The surface our binder covers is an exposed β-strand, with a helix and a loop close by, on a bacterial iron-only hydrogenase system regulator. The binder is a 94-residue miniprotein. Nothing here has been tested at the bench: the structures and all changes in binding come from a model.

Here is the target: MKKIVILGIHITNIVKDAVIVQDILTKFGCSIKTRLGLHDIEEDYTQTKRLILLELSGDEDEMQKLENELLKIEGLEVQKMTF

And here is the starting binder: GKVLKVSISPSRSGLENEDVKYLARVAVEAAEKIAKEGEKDENKGLNQILEIFEKEAVKRKFNLIDLQTKNSLILFLKDKEGESILIRFEYVDN

Predicted structure:
């Protein structure tokens, strides 16, 4: 009964939130098997938006702690997919 | 120990593009900086490199796709005109 767990993280205030998110991802690095980051600088915006997809692995309690830490960041969009 | 390997693959027309050549130079310099600083945590080393390229992508108006595992970082940068560069950082045994 092996589950695939993906977290999707959407950062809209990259100046404020990128450092905080990066610190959390570093802290939980053992739970992250693969990280995909998408950075779109189209349309002459002064702001950038960032989408991060994480393939999680390892201890389910640590995965839950990672998700919980991300959810504490107000305004950060977090979605989980489990297969 | 481990050494940090850098592989750089610009688009064919990107070899003549000044921003693409600059990004290639940044890749070499970033790897040299990490090696000189003696950072032993591979994940932290790759994250420092990613931070450099996140800033450079904004400055040069390149879209950035990054893919990171525990010991590797692949960066694909593409501007609006289609010029692109693929950069791979990987810690390898030796």

At the outset, the binder's second strand pairs with the target's, backbone to backbone: binder Leu64, Asp66 and Gln68 hydrogen-bond to target His39, Gly37 and Arg35, respectively. The binder's second helix lies alongside. Each variant is built on the best design so far, which we call the parent, and compared with it.

## Variant 1

We begin with Asn47Asp + Ile65Gly, and computed binding goes down. On the binder's second helix, Asp47 turns a glancing contact into a hydrogen bond with target Gln22 and a salt bridge with target Arg35. On the strand, however, glycine gives up isoleucine's packing against target Leu38, and binder Asn63 loses its hydrogen bond to the backbone of target Ile41. A barer, more flexible strand may cost more than the salt bridge returns.

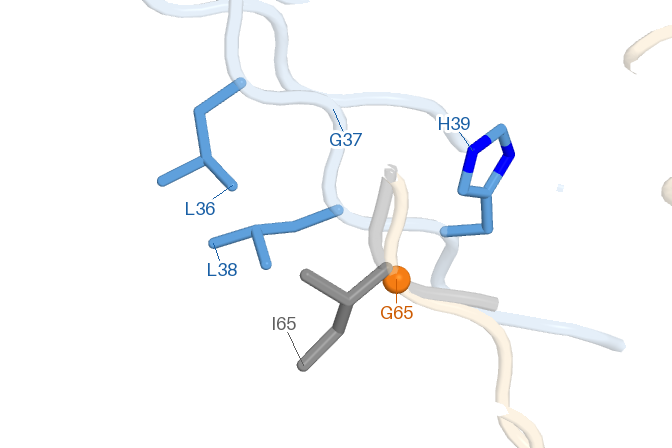
Ile65Gly beside target Leu36, Gly37, Leu38 and His39, with the old side chain in gray, the new residue in orange and the target's residues in blue. Only one of the repeated predictions is pictured each time, with dashes for its possible hydrogen bonds; the description keeps to bonds found in a majority of the models.

## Variant 2

Glu54Gln + Phe62Pro comes out behind in the prediction. Binder Glu54 rests against target His39 and forms a salt bridge with target Arg50; glutamine hydrogen-bonds to both but has no charge. In the binder's loop, position 62 only grazes target Ile41 either way, while its neighbor Asn63 again loses its hydrogen bond. Either the missing charge or proline's constraint on the backbone could be responsible.

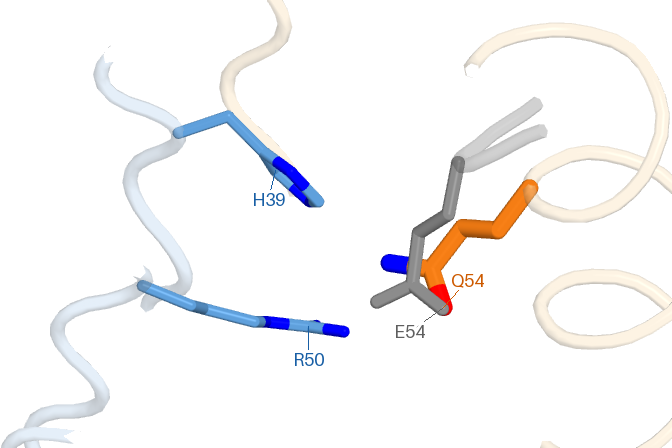
Glu54Gln with target His39 and Arg50.

## Variant 3

With Glu37Ser + Asp66Tyr, computed binding goes up sharply. Binder position 37, on the first helix, has no lasting contact before or after. On the strand, Asp66 reaches target Gly37 and His39. Tyrosine keeps the backbone pairing, lies across the target from Arg35 to Gly37 and against His39, and hydrogen-bonds to that arginine. Binder Glu54 also gains a salt bridge to target Arg35. Position 66 is the likelier source of the gain, though the swaps are not tested separately. Both pass into the new parent.

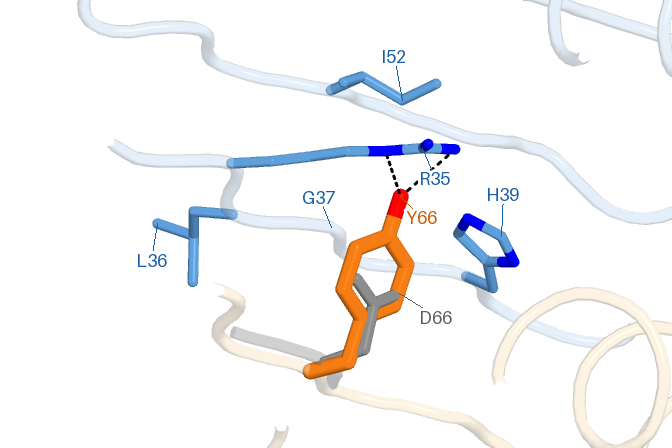
Asp66Tyr with target Arg35, Leu36, Gly37, His39 and Ile52.

## Variant 4

Leu50Lys + Phe62Val is predicted to be strongly deleterious. Binder Leu50 hardly meets target Arg35. Lysine finds a hydrogen bond to target Gln22, but brings a positive charge close to that arginine, which loses its bonds to binder Glu54 and Tyr66. Repulsion is a plausible explanation. Binder Val62 remains marginal to the interface, though it may contribute by changing the loop.

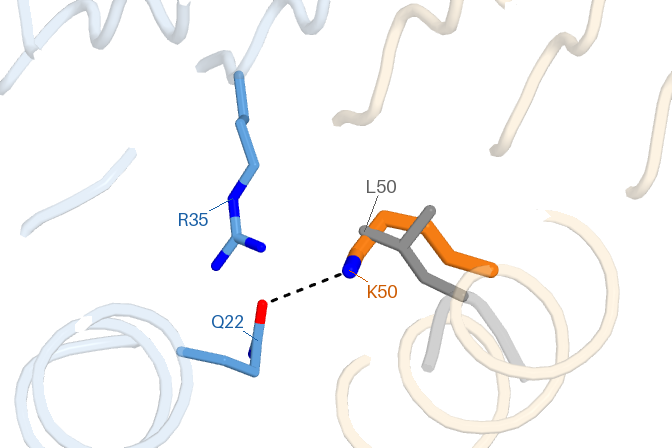
Leu50Lys with target Gln22 and Arg35.

## Variant 5

Next is Glu51Ser + Gln68Met, which comes out ahead in the prediction. Binder position 51 makes no steady contact in either form. At strand position 68, methionine preserves the backbone bond to target Arg35 and adds packing against it, while binder Asn47 gains a hydrogen bond to the same residue. Arginine has a hydrocarbon stem beneath its charged tip, which a flexible, nonpolar side chain may suit. We carry both swaps forward.

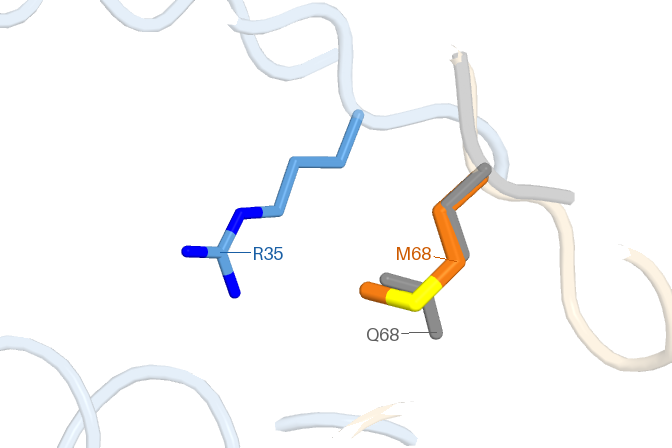
Gln68Met beside target Arg35.

## Variant 6

Computed binding goes down a long way with Asn47Met + Glu54Leu. Binder position 47 trades hydrogen bonds to target Gln22 and Arg35 for packing against target Leu25 and Thr26. Binder Leu54 still touches target His39 but cannot keep the salt bridge to Arg35. Binder Leu67, Met68 and Lys80 lose packing too, although Leu50 gains some. Nonpolar contact seems a poor substitute for these polar partners.

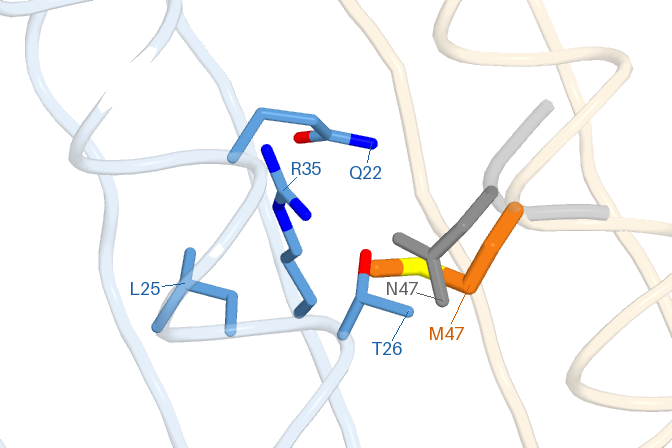
Asn47Met with target Gln22, Leu25, Thr26 and Arg35.

## Variant 7

Ile65Asn + Leu67Gln is predicted to be deleterious. Locally, little looks amiss: binder Gln67 lies against target Leu36 as leucine does, and Asn65 contacts target Leu38 and bonds to the backbone of His39, where this parent's isoleucine only skims the strand. But binder Leu64 loses its backbone pairing, and Glu54 loses its hold on target Arg35 and His39. Polar side chains here may unsettle the way the strand sits.

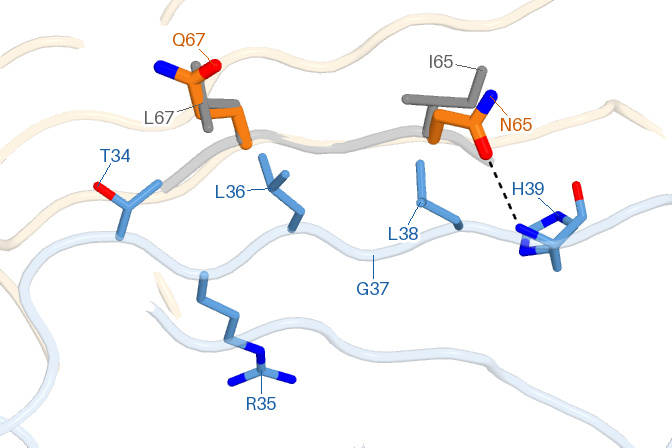
Ile65Asn + Leu67Gln along the target strand from Thr34 to His39.

## Variant 8

For Asn63Ser + Met68Gln, computed binding goes down. The shorter serine loses binder Asn63's hydrogen bond to the backbone of target Ile41. Restoring glutamine at binder position 68 keeps the strand pairing but removes the packing against target Arg35, and binder Asn47 lets go of that arginine. New bonds from binder Asn47 and Lys70 elsewhere apparently do not compensate. This mirrors variant 5 and strengthens the case for methionine without isolating it.

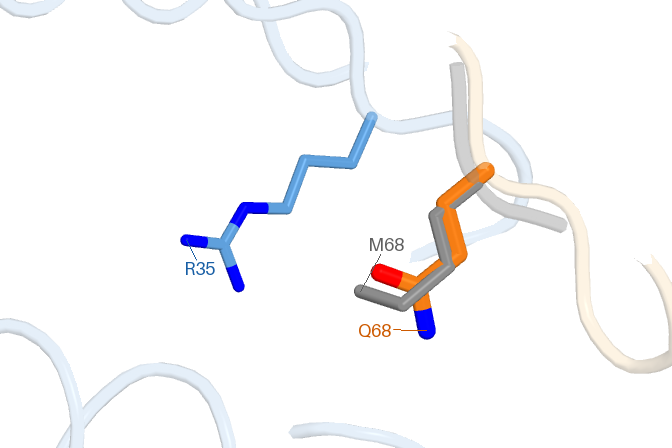
Met68Gln beside target Arg35.

## Variant 9

Asn43Met + Lys80Glu comes out behind the parent in the prediction. Binder position 43 merely brushes target Gly29 in both forms. Binder Lys80, in a loop, bonds to the backbone of target Glu43 and leans on target Tyr45; glutamate largely gives up these contacts. The salt bridge from binder Glu54 to target Arg35 also goes. This target loop is rich in acidic residues, so an added negative charge is probably unwelcome.

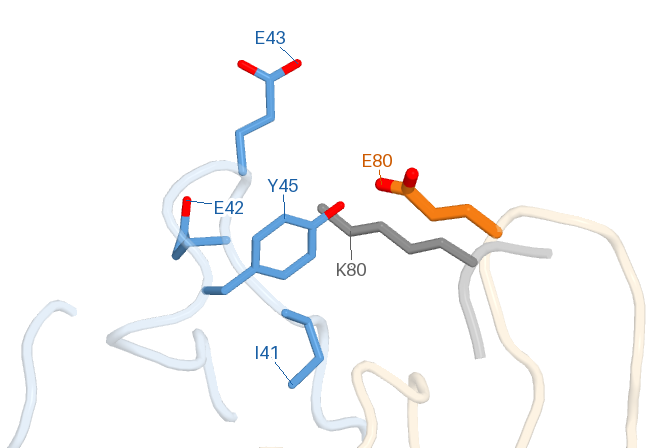
Lys80Glu with target Ile41, Glu42, Glu43 and Tyr45.

## Variant 10

Now take Glu42Gln + Glu54Asp + Ala57Ser + Asn71Asp, a combination predicted to be beneficial. Binder positions 42 and 71 make no steady contact, and 57 stays at the fringe of target Ile41. The visible change is at binder position 54: glutamate pairs with target Arg35 and rests on His39, whereas the shorter aspartate pairs with target Arg50 and hydrogen-bonds to His39. That may be a better placement of the charge, but we cannot divide the credit. All four swaps join the parent.

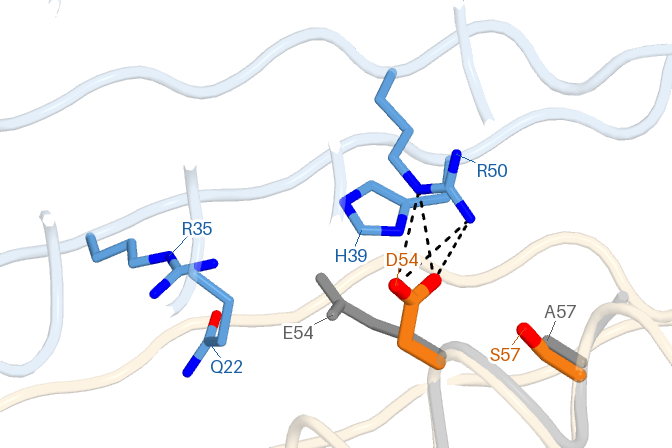
Glu54Asp + Ala57Ser with target Gln22, Arg35, His39 and Arg50.

## Variant 11

Lys61Glu + Tyr66Val is predicted to be roughly neutral. Binder position 61 loses its packing against target Tyr45, which binder Val58 picks up. Binder Val66 keeps the backbone pairing and the contact with target Gly37 and His39, but lacks tyrosine's reach to Arg35 and Leu36. So the ring appears dispensable here, perhaps because valine favors a strand conformation and still covers the center of the site. The parent stays as it is.

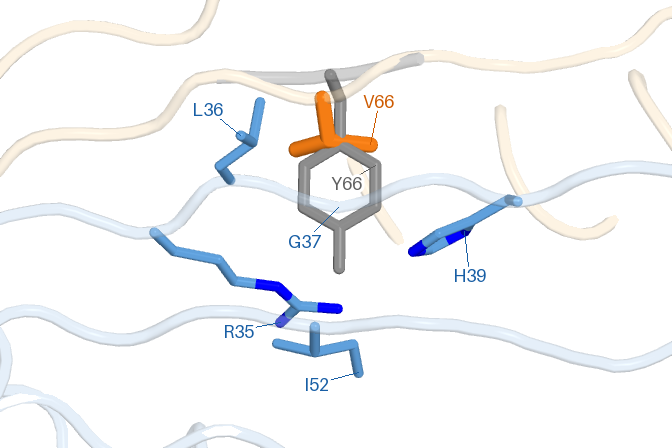
Tyr66Val with target Arg35, Leu36, Gly37, His39 and Ile52.

## Variant 12

With Asn47Asp + Tyr66Asp, computed binding goes down steeply. Binder Asp47 keeps its bond to target Gln22 but loses Arg35 and Thr26. Binder Asp66 holds target Gly37 and His39 but likewise loses Arg35, along with Leu36. Variant 11 tolerates similar losses, so contacts alone do not explain the drop. One possibility is the cost of partly burying charged groups; another is aspartate's poor fit to a strand.

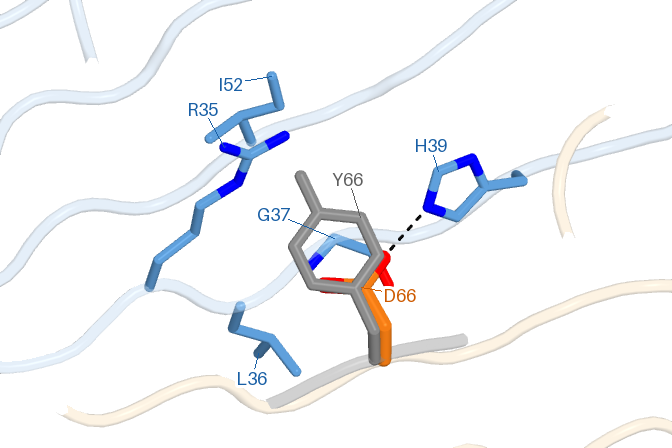
Tyr66Asp with target Arg35, Leu36, Gly37, His39 and Ile52.

## Variant 13

In the prediction, Lys61Ile + Phe62Ala comes out behind. Isoleucine loses the lysine's contact with target Tyr45, while binder position 62 remains peripheral. Farther off, binder Asp54 loses its bond to target His39, and binder Ile65 its packing against target Leu38. Since variant 11 replaces Lys61 without net harm, suspicion falls on Phe62, which may support the binder's own fold.

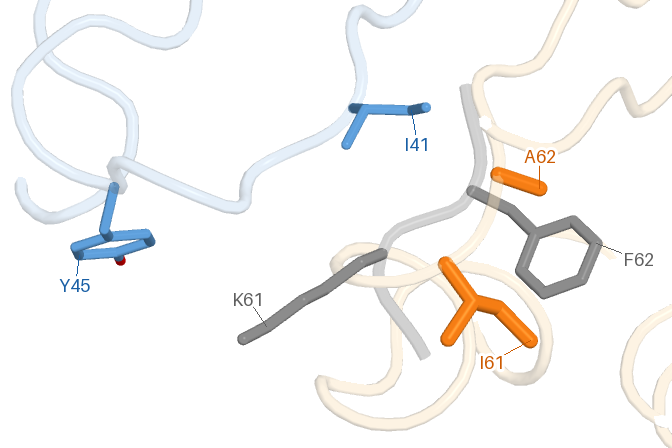
Lys61Ile + Phe62Ala with target Ile41 and Tyr45.

## Variant 14

Asn47Ile + Leu64Arg is predicted to be highly deleterious. The model cannot place this variant reliably, so we have no new contacts to read. In the parent, binder Asn47 bonds to target Gln22 and Arg35, and binder Leu64 pairs with and lies against target His39. Isoleucine's side chain cannot make those hydrogen bonds, and arginine might be repelled by target Arg50, but either explanation is conjecture.

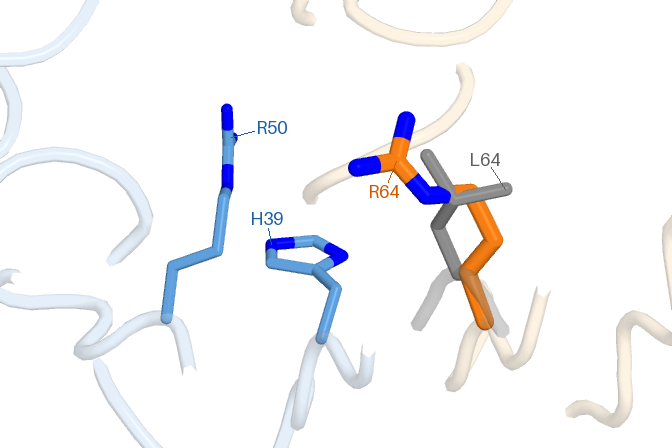
Leu64Arg with target His39 and Arg50.

## Variant 15

Ile65Leu + Met68Tyr comes out far behind in the prediction. Binder Leu65 keeps contact with target Leu38 and adds Leu36, and binder Tyr68 meets target Arg35 much as methionine does. The one evident loss is binder Tyr66's hydrogen bond to that arginine. A second ring may crowd the site, but the contacts hardly account for so large a fall.

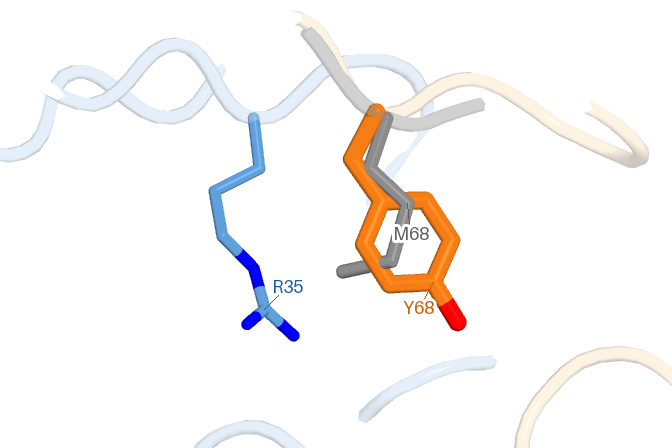
Met68Tyr beside target Arg35.

## Variant 16

Computed binding also goes down markedly with Ile65Thr + Met68Tyr. Threonine, branched like isoleucine, still touches target Leu38. Binder Tyr68 retains methionine's contacts, and binder Tyr66 again loses its bond to target Arg35. The shared tyrosine swap is the natural suspect, although both variants also remove binder Ile65.

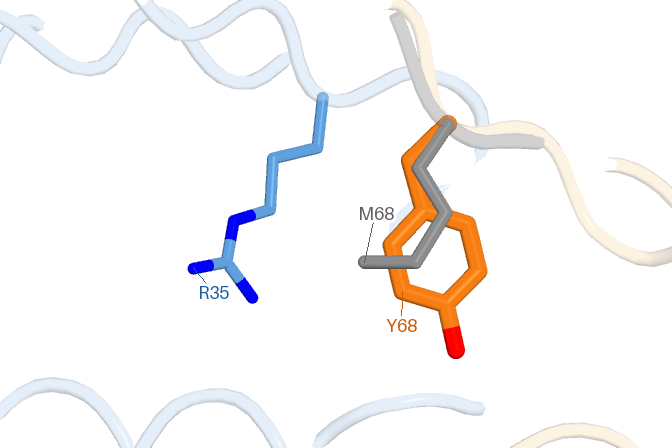
Met68Tyr in this variant, with target Arg35.

## The resulting design

The best design is variant 10, which carries Glu37Ser + Glu42Gln + Glu51Ser + Glu54Asp + Ala57Ser + Asp66Tyr + Gln68Met + Asn71Asp. Its computed binding is far above that of the starting binder, and its interface is modelled with confidence.

Its sequence is: GKVLKVSISPSRSGLENEDVKYLARVAVEAAEKIAKSGEKDQNKGLNQILSIFDKESVKRKFNLIYLMTKDSLILFLKDKEGESILIRFEYVDN

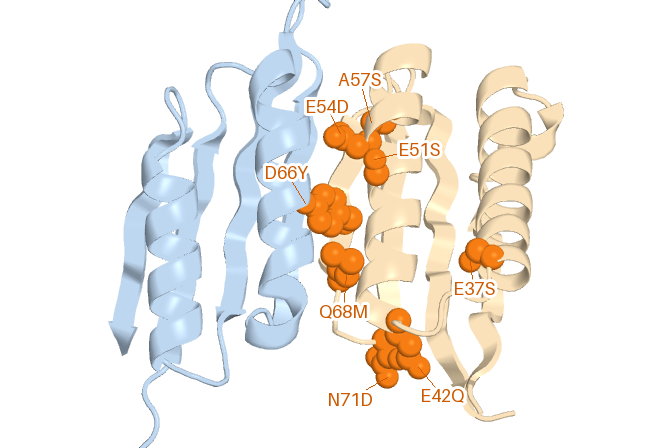
The final complex, with the target in pale blue, the binder in pale orange and side chains that differ from the start as orange spheres.

So what does this target want? The predictions favor a binder strand paired through positions 64, 66 and 68 with target His39, Gly37 and Arg35, and carrying mostly nonpolar side chains. That means leucine at 64, tyrosine or possibly valine at 66, and flexible methionine at 68. Between them, binder Ile65 and Leu67 cover target Leu38 and Leu36.

Around the strand, they favor polar partners: binder Asn47 for target Gln22 and Arg35, an acid at binder position 54 for target His39 and Arg50, binder Asn63 for the backbone of target Ile41, and binder Lys80 for target Glu43 and Tyr45.

In the binder, they argue against aspartate at 66, tyrosine at 68, glycine or polar residues at 65 and 67, a positive charge at 50, a negative one at 80, and replacing Asn47 or Phe62. Because every swap comes with at least one other, each of these preferences remains an inference from the computed results.